The target is a TesB family acyl-CoA thioesterase from Pseudoalteromonas.

Target sequence: MNLQNVLSQLERGLIGIRLPSTWCQGRTAFGGVSGALLFQAVKQVVKPTRRILSISTNFIGPLIAEQPFDIKVEVLREGKSASQVLARIEQDGSTCVLAQFCFGESRKSELLVSNDEAHQLVSPKVEQCIPYIPNMTPEFFQHVEICLQQGGMPFTGAMTSHLGGWMRFAEHEGSQNELQLLALSDAWPPTMLQMYPRPAPASTMSWYIEFLKPVQLEENQWFGFEAVTHNSADGYAIEEAKIWHPDGDLLALSRQTVAVFA

Starting minibinder sequence: EIYIDEDEFEKSKDIIKEAEELNKEFAKEIKEAKRRGNDEEAKKIYEKLVKALQELAKKLPPEFRWLVFWFVAVVWKIMRE

This is the structural model for those sequences.
Amino acid sequence: MNLQNVLSQLERGLIGIRLPSTWCQGRTAFGGVSGALLFQAVKQVVKPTRRILSISTNFIGPLIAEQPFDIKVEVLREGKSASQVLARIEQDGSTCVLAQFCFGESRKSELLVSNDEAHQLVSPKVEQCIPYIPNMTPEFFQHVEICLQQGGMPFTGAMTSHLGGWMRFAEHEGSQNELQLLALSDAWPPTMLQMYPRPAPASTMSWYIEFLKPVQLEENQWFGFEAVTHNSADGYAIEEAKIWHPDGDLLALSRQTVAVFA
Amino acid sequence: EIYIDEDEFEKSKDIIKEAEELNKEFAKEIKEAKRRGNDEEAKKIYEKLVKALQELAKKLPPEFRWLVFWFVAVVWKIMRE
Repeated sequence: MNLQNVLSQLERGLIGIRLPSTWCQGRTAFGGVSGALLFQAVKQVVKPTRRILSISTNFIGPLIAEQPFDIKVEVLREGKSASQVLARIEQDGSTCVLAQFCFGESRKSELLVSNDEAHQLVSPKVEQCIPYIPNMTPEFFQHVEICLQQGGMPFTGAMTSHLGGWMRFAEHEGSQNELQLLALSDAWPPTMLQMYPRPAPASTMSWYIEFLKPVQLEENQWFGFEAVTHNSADGYAIEEAKIWHPDGDLLALSRQTVAVFA
Repeated sequence: EIYIDEDEFEKSKDIIKEAEELNKEFAKEIKEAKRRGNDEEAKKIYEKLVKALQELAKKLPPEFRWLVFWFVAVVWKIMRE
């Protein structure tokens, strides 16, 4: 039922995989779990010395829960120090999610540019976490804890598109890495939705994430998340997020193109 | 990552508006109870609101239920103030 159980299916192969409806919004799979499945599948064919650098994801059609689907993986290039891999989820003869992964092996370098940015978050508080309410909250929210500290709830007419706080899985065993970061970073509502005075449907079209460094968190630690909409017009929003280690390091940059129907 | 059926959204607007109006009425009652220092009453009103909005949400396609969830999330934040 948890993410680790879902991913364990890939130990038996990439055909006939299923998602429980608890990983969905409506009938459609949560994009973060789709990304995690593709990442886990791709890791099976990449040298373990190569770390994930970037992931470019496109959400093409709905992935329906409780029905079988397949993952297809194609190594596009296996170079001296880098691997580029394409993967997709296919269901009922249709591509649902398509992603391209770039992995790299460490090499000697004569230049270091370090990030010294700091987040504006404070320690997470349980009372700040968004509640789960059956038959209303997206089902996948039961698997995550999202503690809101910056910005407000969607559809409140806020004067800002800034949104931020802390995120983690409700249930997880062992250390956390890029896979947990990836899935969690898609769990937040589009940041401009708080600026709408009434409900507006939205759907992510594309998603690009880059990892500044290897990710390692302890079992119960939280990832920091700070995001903003750079532009929203003509039915499309462009947003960017920074994902933080609890010790203050910037771990990843995430950007999404979101279709908005209002 | 949901595919948006715009025709289904248009059909859903009346229910969404009903949910919004119901939420505003309950939010007023909750704020009043909290001003009087009656947290027990505020909690009872909140529980009634959640149940009423869950019933309205069941009339929506599953894909659109999250649109009314955020009304309750706003009131939930008021409850913890």

Every structure and binding outcome here is a computed prediction, not a measurement.

## Variant 1

The starting binder is the first template, and the edits are Phe64 to Leu and Phe71 to Gly. In its third helix, Phe64 grazes target Pro201 and Phe71 rests on target Pro199. Is this variant expected to keep, gain or lose binding?

Prediction: Likely to lose a great deal. The template stays.

Neither new residue holds a steady contact. Glycine may cost both nonpolar surface and helix stability, though either edit could be responsible.

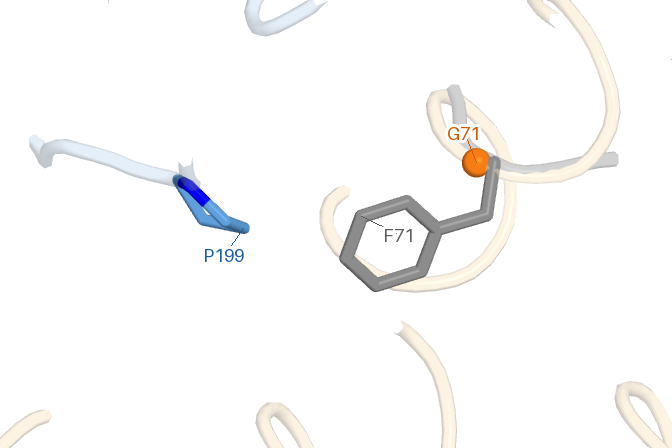
Phe71 to Gly beside target Pro199, with the old side chain gray, the new residue orange and the target blue. Only one of the repeated predictions is pictured each time, with dashes for its possible hydrogen bonds; the discussion ignores those that don't recur across predictions.

## Variant 2

In the binder's second helix, Val50 brushes target Ile133 and Met136, while Gln54 lies against both and hydrogen-bonds to the target's Pro134 backbone. If the template acquires Val50 to Leu and Gln54 to Arg, which way does binding move?

Prediction: Sharply downward, most likely. Neither edit is kept.

Leu50 has no stable contact, and Arg54 retains only target Met136. Losing the backbone hydrogen bond plausibly contributes.

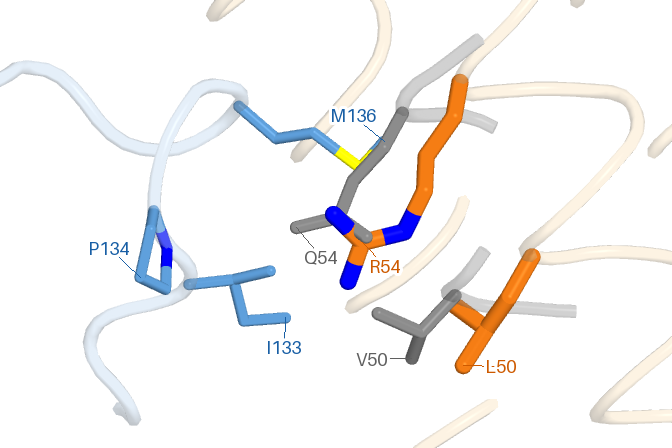
Gln54 to Arg and Val50 to Leu, with target Ile133, Pro134 and Met136.

## Variant 3

Ile2, in the binder's opening loop, makes a backbone hydrogen bond to target Ser203, and Phe71 meets target Pro199. Is complex formation favoured or disfavoured by Ile2 to Asn with Phe71 to Leu?

Prediction: Favoured. This variant becomes the template.

Asn2 only skims target Ser203, while Leu71 preserves the proline contact that glycine lost. Binder Trp66 gains target Pro201, and binder Phe69 gains target Pro131 and Pro138, suggesting that the third helix seats better. Neither edit can be credited alone.

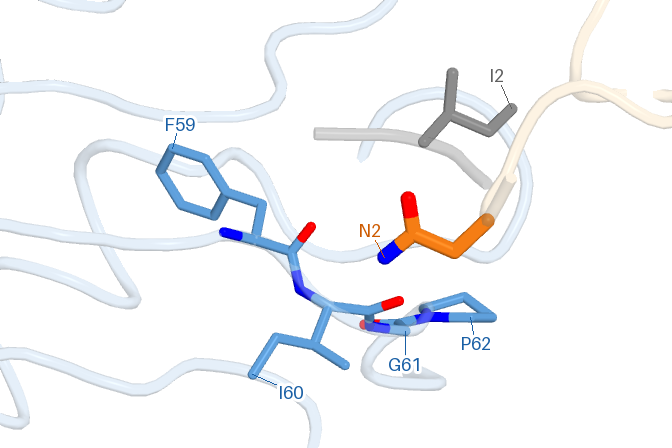
Ile2 to Asn near target Phe59 through Pro62, with the old binder laid onto the new pose.

## Variant 4

The edits are Tyr3 to Ile and Glu20 to Pro. Binder Tyr3 leans on target Gly61 and Pro62, and Glu20, in the first helix, on target Arg198. Would dropping this variant mean missing a better binder?

Prediction: No, drop it; modelled binding declines steeply.

Ile3 keeps only target Pro62. Pro20 hardly reaches target Pro199, which binder Leu71 no longer contacts. Proline lacks a backbone amide hydrogen and may distort the helix.

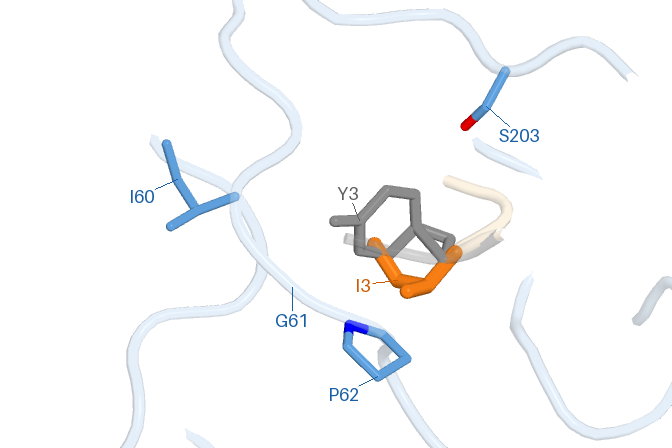
Tyr3 to Ile, with target Ile60, Gly61, Pro62 and Ser203.

## Variant 5

Binder Leu53 touches target Met136, while Glu63, in the third helix, forms a salt bridge with target Arg27 and hydrogen-bonds to its backbone. With Leu53 to Phe and Glu63 to Val, would you expect a stronger or weaker binder?

Prediction: Weaker. The template stands.

Phe53 still meets target Met136, but Val63 merely brushes target Gly26. Valine cannot pair with arginine's charge, which probably explains the decline.

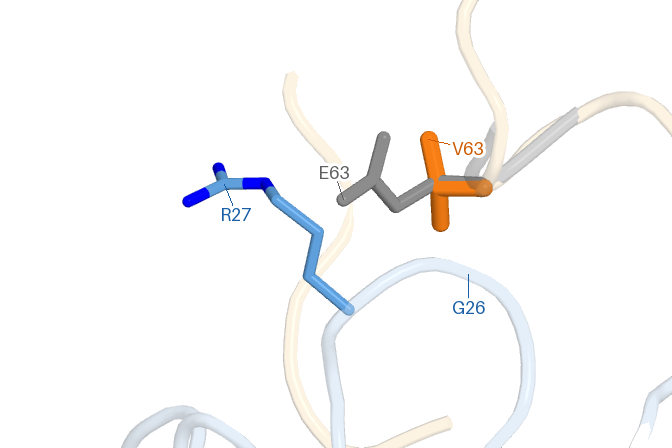
Glu63 to Val, with target Gly26 and Arg27.

## Variant 6

Binder Glu1 grazes target Met205 and Tyr236, and Leu67, in the third helix, nestles against target Phe155, Pro199 and Pro201. Should Glu1 to Arg with Leu67 to Pro keep, gain or lose binding?

Prediction: Likely to lose binding heavily. Both edits are discarded.

Arg1 reaches target Phe59 and Ser203, but Pro67 holds only target Pro199. Proline probably disturbs the main binding helix while covering less of this nonpolar patch.

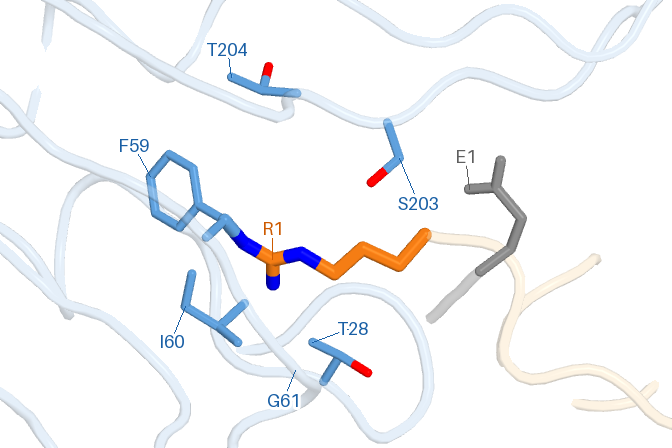
Glu1 to Arg near target Phe59, Ser203 and Thr204, with the old binder overlaid on the new pose.

## Variant 7

Binder Ile4 contacts target Pro201, Ala202, Ser203 and Phe261, and Ile16, in the first helix, contacts target Pro199. Where would binding move with Ile4 to Val and Ile16 to Met?

Prediction: Downward, most likely. The template is unchanged.

Met16 retains its proline partner, whereas Val4 loses target Ala202 and Ser203. Valine, one carbon smaller, may fill this site less well.

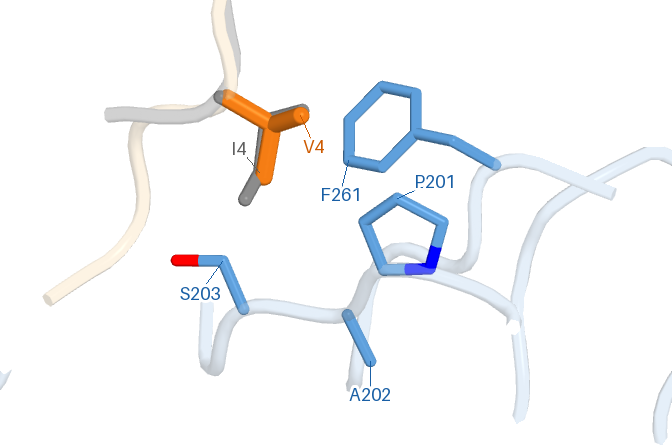
Ile4 to Val, with target Pro201, Ala202, Ser203 and Phe261.

## Variant 8

Glu6, in the binder's first helix, sits against target Phe261, and Ala73, in the third, against target Met153. Do Glu6 to Lys and Ala73 to Lys favour or disfavour the complex?

Prediction: Strongly disfavoured. Neither edit carries forward.

Lys6 finds no lasting contact, Lys73 stays on target Met153, and binder Ile4 loses target Pro201 and Ser203. A long, charged side chain may fit poorly where alanine meets methionine.

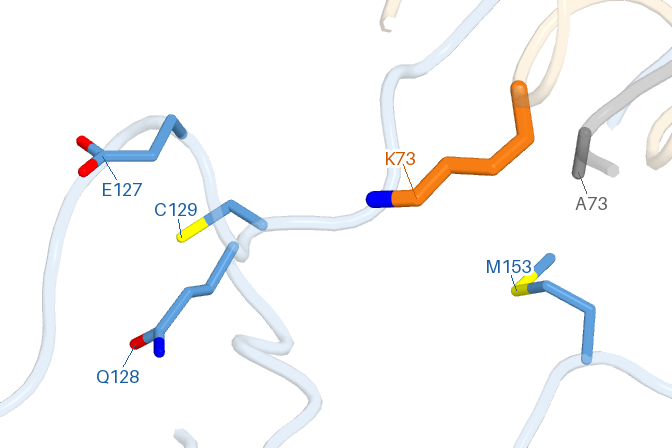
Ala73 to Lys, with target Glu127, Gln128, Cys129 and Met153.

## Variant 9

The edits are Arg65 to Met and Phe69 to Leu, both in the third helix. Binder Arg65 skims target Asn135 and Met136, while Phe69 spreads over target Ile130, Pro131, Ile133 and Met136 through Pro138. Would skipping this pair mean overlooking a better binder?

Prediction: No, skip it; it fares far worse.

The binder cannot be placed on the target with confidence, so there are no reliable contacts to explain the result.

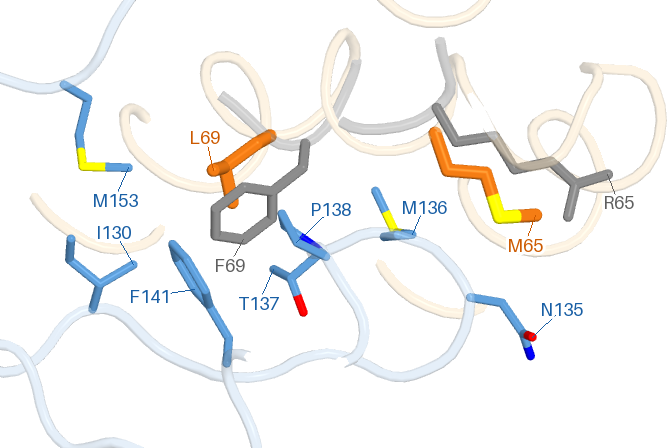
Phe69 to Leu and Arg65 to Met, with target residues including Ile130, Asn135, Met136 and Pro138.

## Variant 10

Binder Glu1 only grazes target Met205 and Tyr236, while Trp66, in the third helix, contacts target Gln25, Pro138, Phe155, Leu193 and Pro201. Would Glu1 to Ser with Trp66 to Glu make a stronger or weaker binder?

Prediction: Stronger. Both edits join the template.

Ser1 lies against target Phe59 and Thr204, hydrogen-bonds to the latter's backbone, and uses its own backbone to bond with target Gln25 and Asp186. Glu66 keeps target Pro138 and also hydrogen-bonds to Gln25. Together, these polar links may outweigh the lost tryptophan surface.

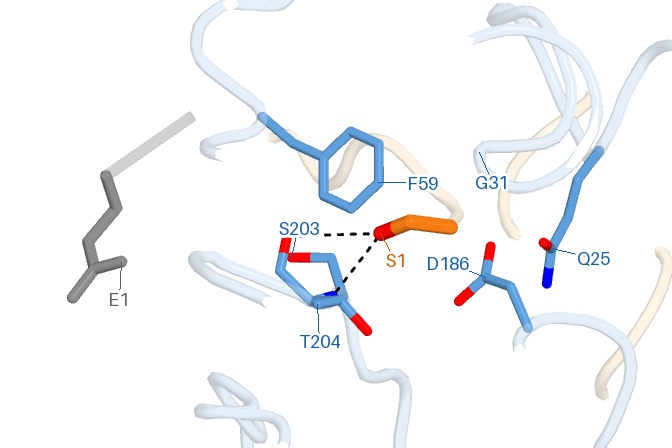
Glu1 to Ser near target Gln25, Phe59, Asp186 and Thr204, with the old binder superposed on the new pose.

## Variant 11

Binder Phe64 now rests on target Pro201, and Glu66 engages target Gln25 and Pro138. Is a variant with Phe64 to Gln and Glu66 to Ile expected to keep, gain or lose binding?

Prediction: Likely to lose binding. The template holds.

Gln64 has no steady partner. Ile66 touches the same residues as glutamate but cannot make its hydrogen bond, and the bonds of binder Ser1 rearrange. The missing ring, the missing bond or both could matter.

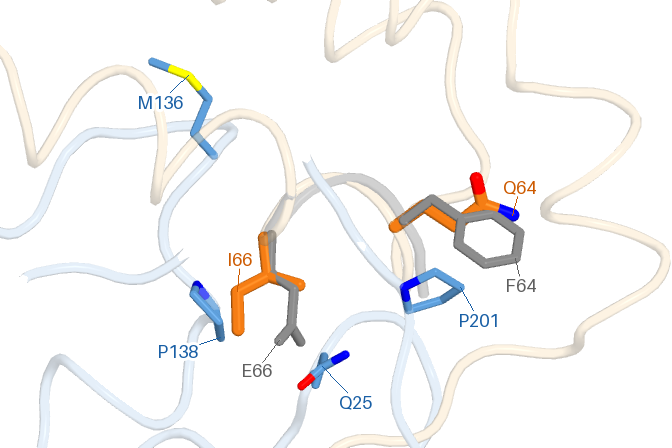
Glu66 to Ile and Phe64 to Gln, with target Gln25, Met136, Pro138 and Pro201.

## Variant 12

Binder Tyr3 touches target Arg27, Thr28, Gly61 and Pro62, and Lys58, in the second helix, touches target Asn135. Given Tyr3 to Phe and Lys58 to Tyr, which direction would binding take?

Prediction: Probably neither; it stays about flat, and the template remains.

Phe3 adds target Phe59 and Ile60 and meets Arg27 through a backbone hydrogen bond, while Tyr58 makes no persistent contact. Gains and losses may cancel.

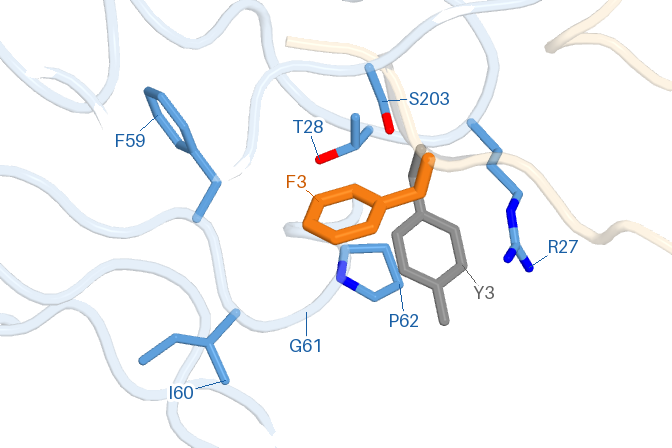
Tyr3 to Phe, with target Arg27, Thr28, Phe59 through Pro62, and Ser203.

## Variant 13

Binder Lys58 meets target Asn135, and Val68, in the third helix, meets target Met136. Is complex formation favoured or disfavoured by Lys58 to His and Val68 to Leu?

Prediction: Neither; it is essentially unaffected. The edits are not adopted.

His58 preserves its contact, while Leu68 only brushes the methionine. These positions seem to allow some variation.

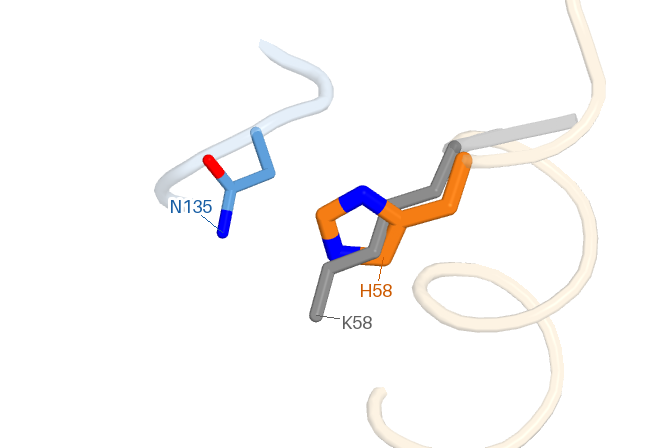
Lys58 to His, with target Asn135.

## Variant 14

Tyr3 to Phe now comes with Glu20 to Gln. Binder Tyr3 lies on target Arg27, Thr28, Gly61 and Pro62, and Glu20 skims target Pro197 through Pro199. Would leaving this variant out mean missing a better binder?

Prediction: No, it should bind about the same. The template stays.

Phe3 again adds target Phe59 and Ile60, though it loses Arg27. Gln20 touches target Arg198 and hydrogen-bonds to the Pro197 backbone. Two level results suggest that the hydroxyl of binder Tyr3 is dispensable.

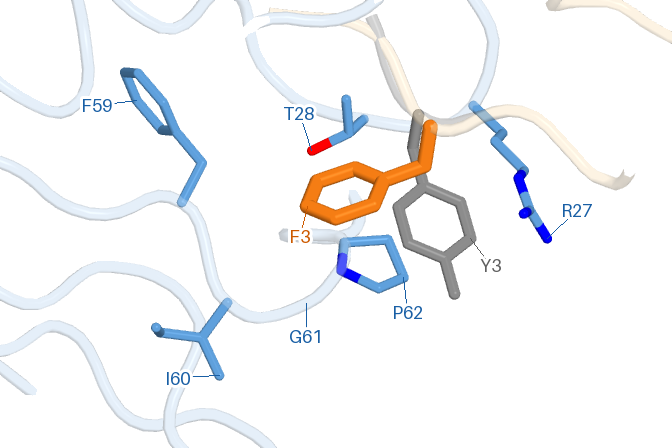
Tyr3 to Phe, with target Arg27, Thr28 and Phe59 through Pro62.

## Variant 15

Binder Glu20 lightly touches target Pro197 through Pro199, and Leu53 now scarcely reaches target Met136. After Glu20 to Val and Leu53 to His, would you call the binder stronger or weaker?

Prediction: Neither; it is comparable to the template, which is retained.

Val20 settles on target Pro199, and His53 only grazes the methionine. Both positions appear peripheral, which fits proline being a special problem at position 20.

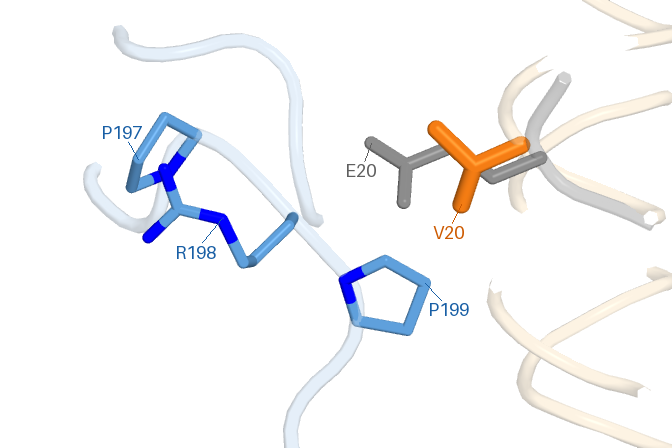
Glu20 to Val, with target Pro197, Arg198 and Pro199.

## Variant 16

Ala57, in the binder's second helix, brushes target Asn135 and Met136, while Phe69 covers target Ile130, Pro131, Ile133, Met136 and Thr137. Should Ala57 to Val with Phe69 to Ser keep, gain or lose binding?

Prediction: Likely to keep it. The template is not replaced.

Ser69 retains only target Met136 and Thr137. However, binder Val57 and Leu53 now press on that methionine, and binder Glu66 bonds with it backbone to backbone. These gains may offset the missing ring, so its loss alone need not explain variant 9.

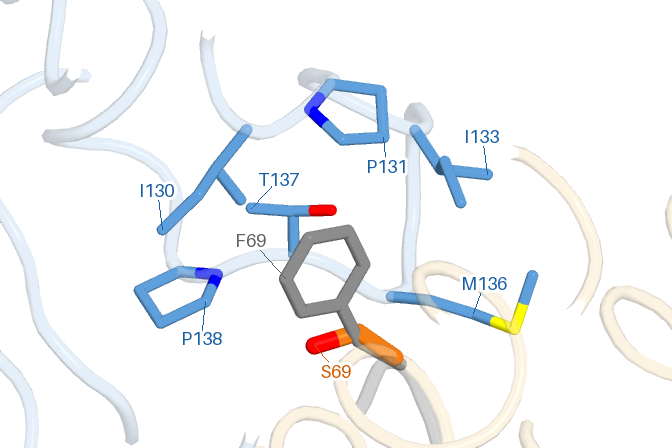
Phe69 to Ser, with target Ile130, Pro131, Ile133 and Met136 through Pro138.

## What the predictions favour

The best design comes from variant 10 and carries Glu1 to Ser, Ile2 to Asn, Trp66 to Glu and Phe71 to Leu. It is predicted to bind far better than the start, with a confidently modelled interface.

Final sequence: SNYIDEDEFEKSKDIIKEAEELNKEFAKEIKEAKRRGNDEEAKKIYEKLVKALQELAKKLPPEFRELVFWLVAVVWKIMRE

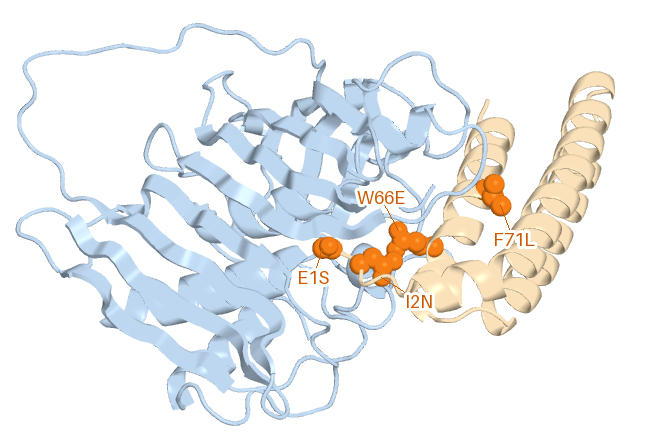
The final complex, with the target pale blue, the binder pale orange and side chains that differ from the start as orange spheres.

The predictions favour a largely nonpolar face on the binder's third helix, with Phe64, Leu67 and Leu71 covering the target's Phe155, Pro199 and Pro201, and a small Ala73 against target Met153. Binder Trp70 makes broad contacts but is never edited. In the opening loop, an aromatic ring at position 3 and isoleucine at position 4 appear to suit the target.

Around this core, the favoured polar residues have specific partners: Ser1 with target Gln25, Asp186 and Thr204, Gln54 with target Pro134, Glu63 with target Arg27, and Glu66 with target Gln25. Binder positions 20, 53, 58 and 68 tolerate some change, as does 69 alongside Val57.

Because the edits come in pairs, each preference is an inference. With that caution, the predictions argue against proline or glycine within the binder's helices, lysine at positions 6 and 73 together, and removing the polar links at 54, 63 and 66.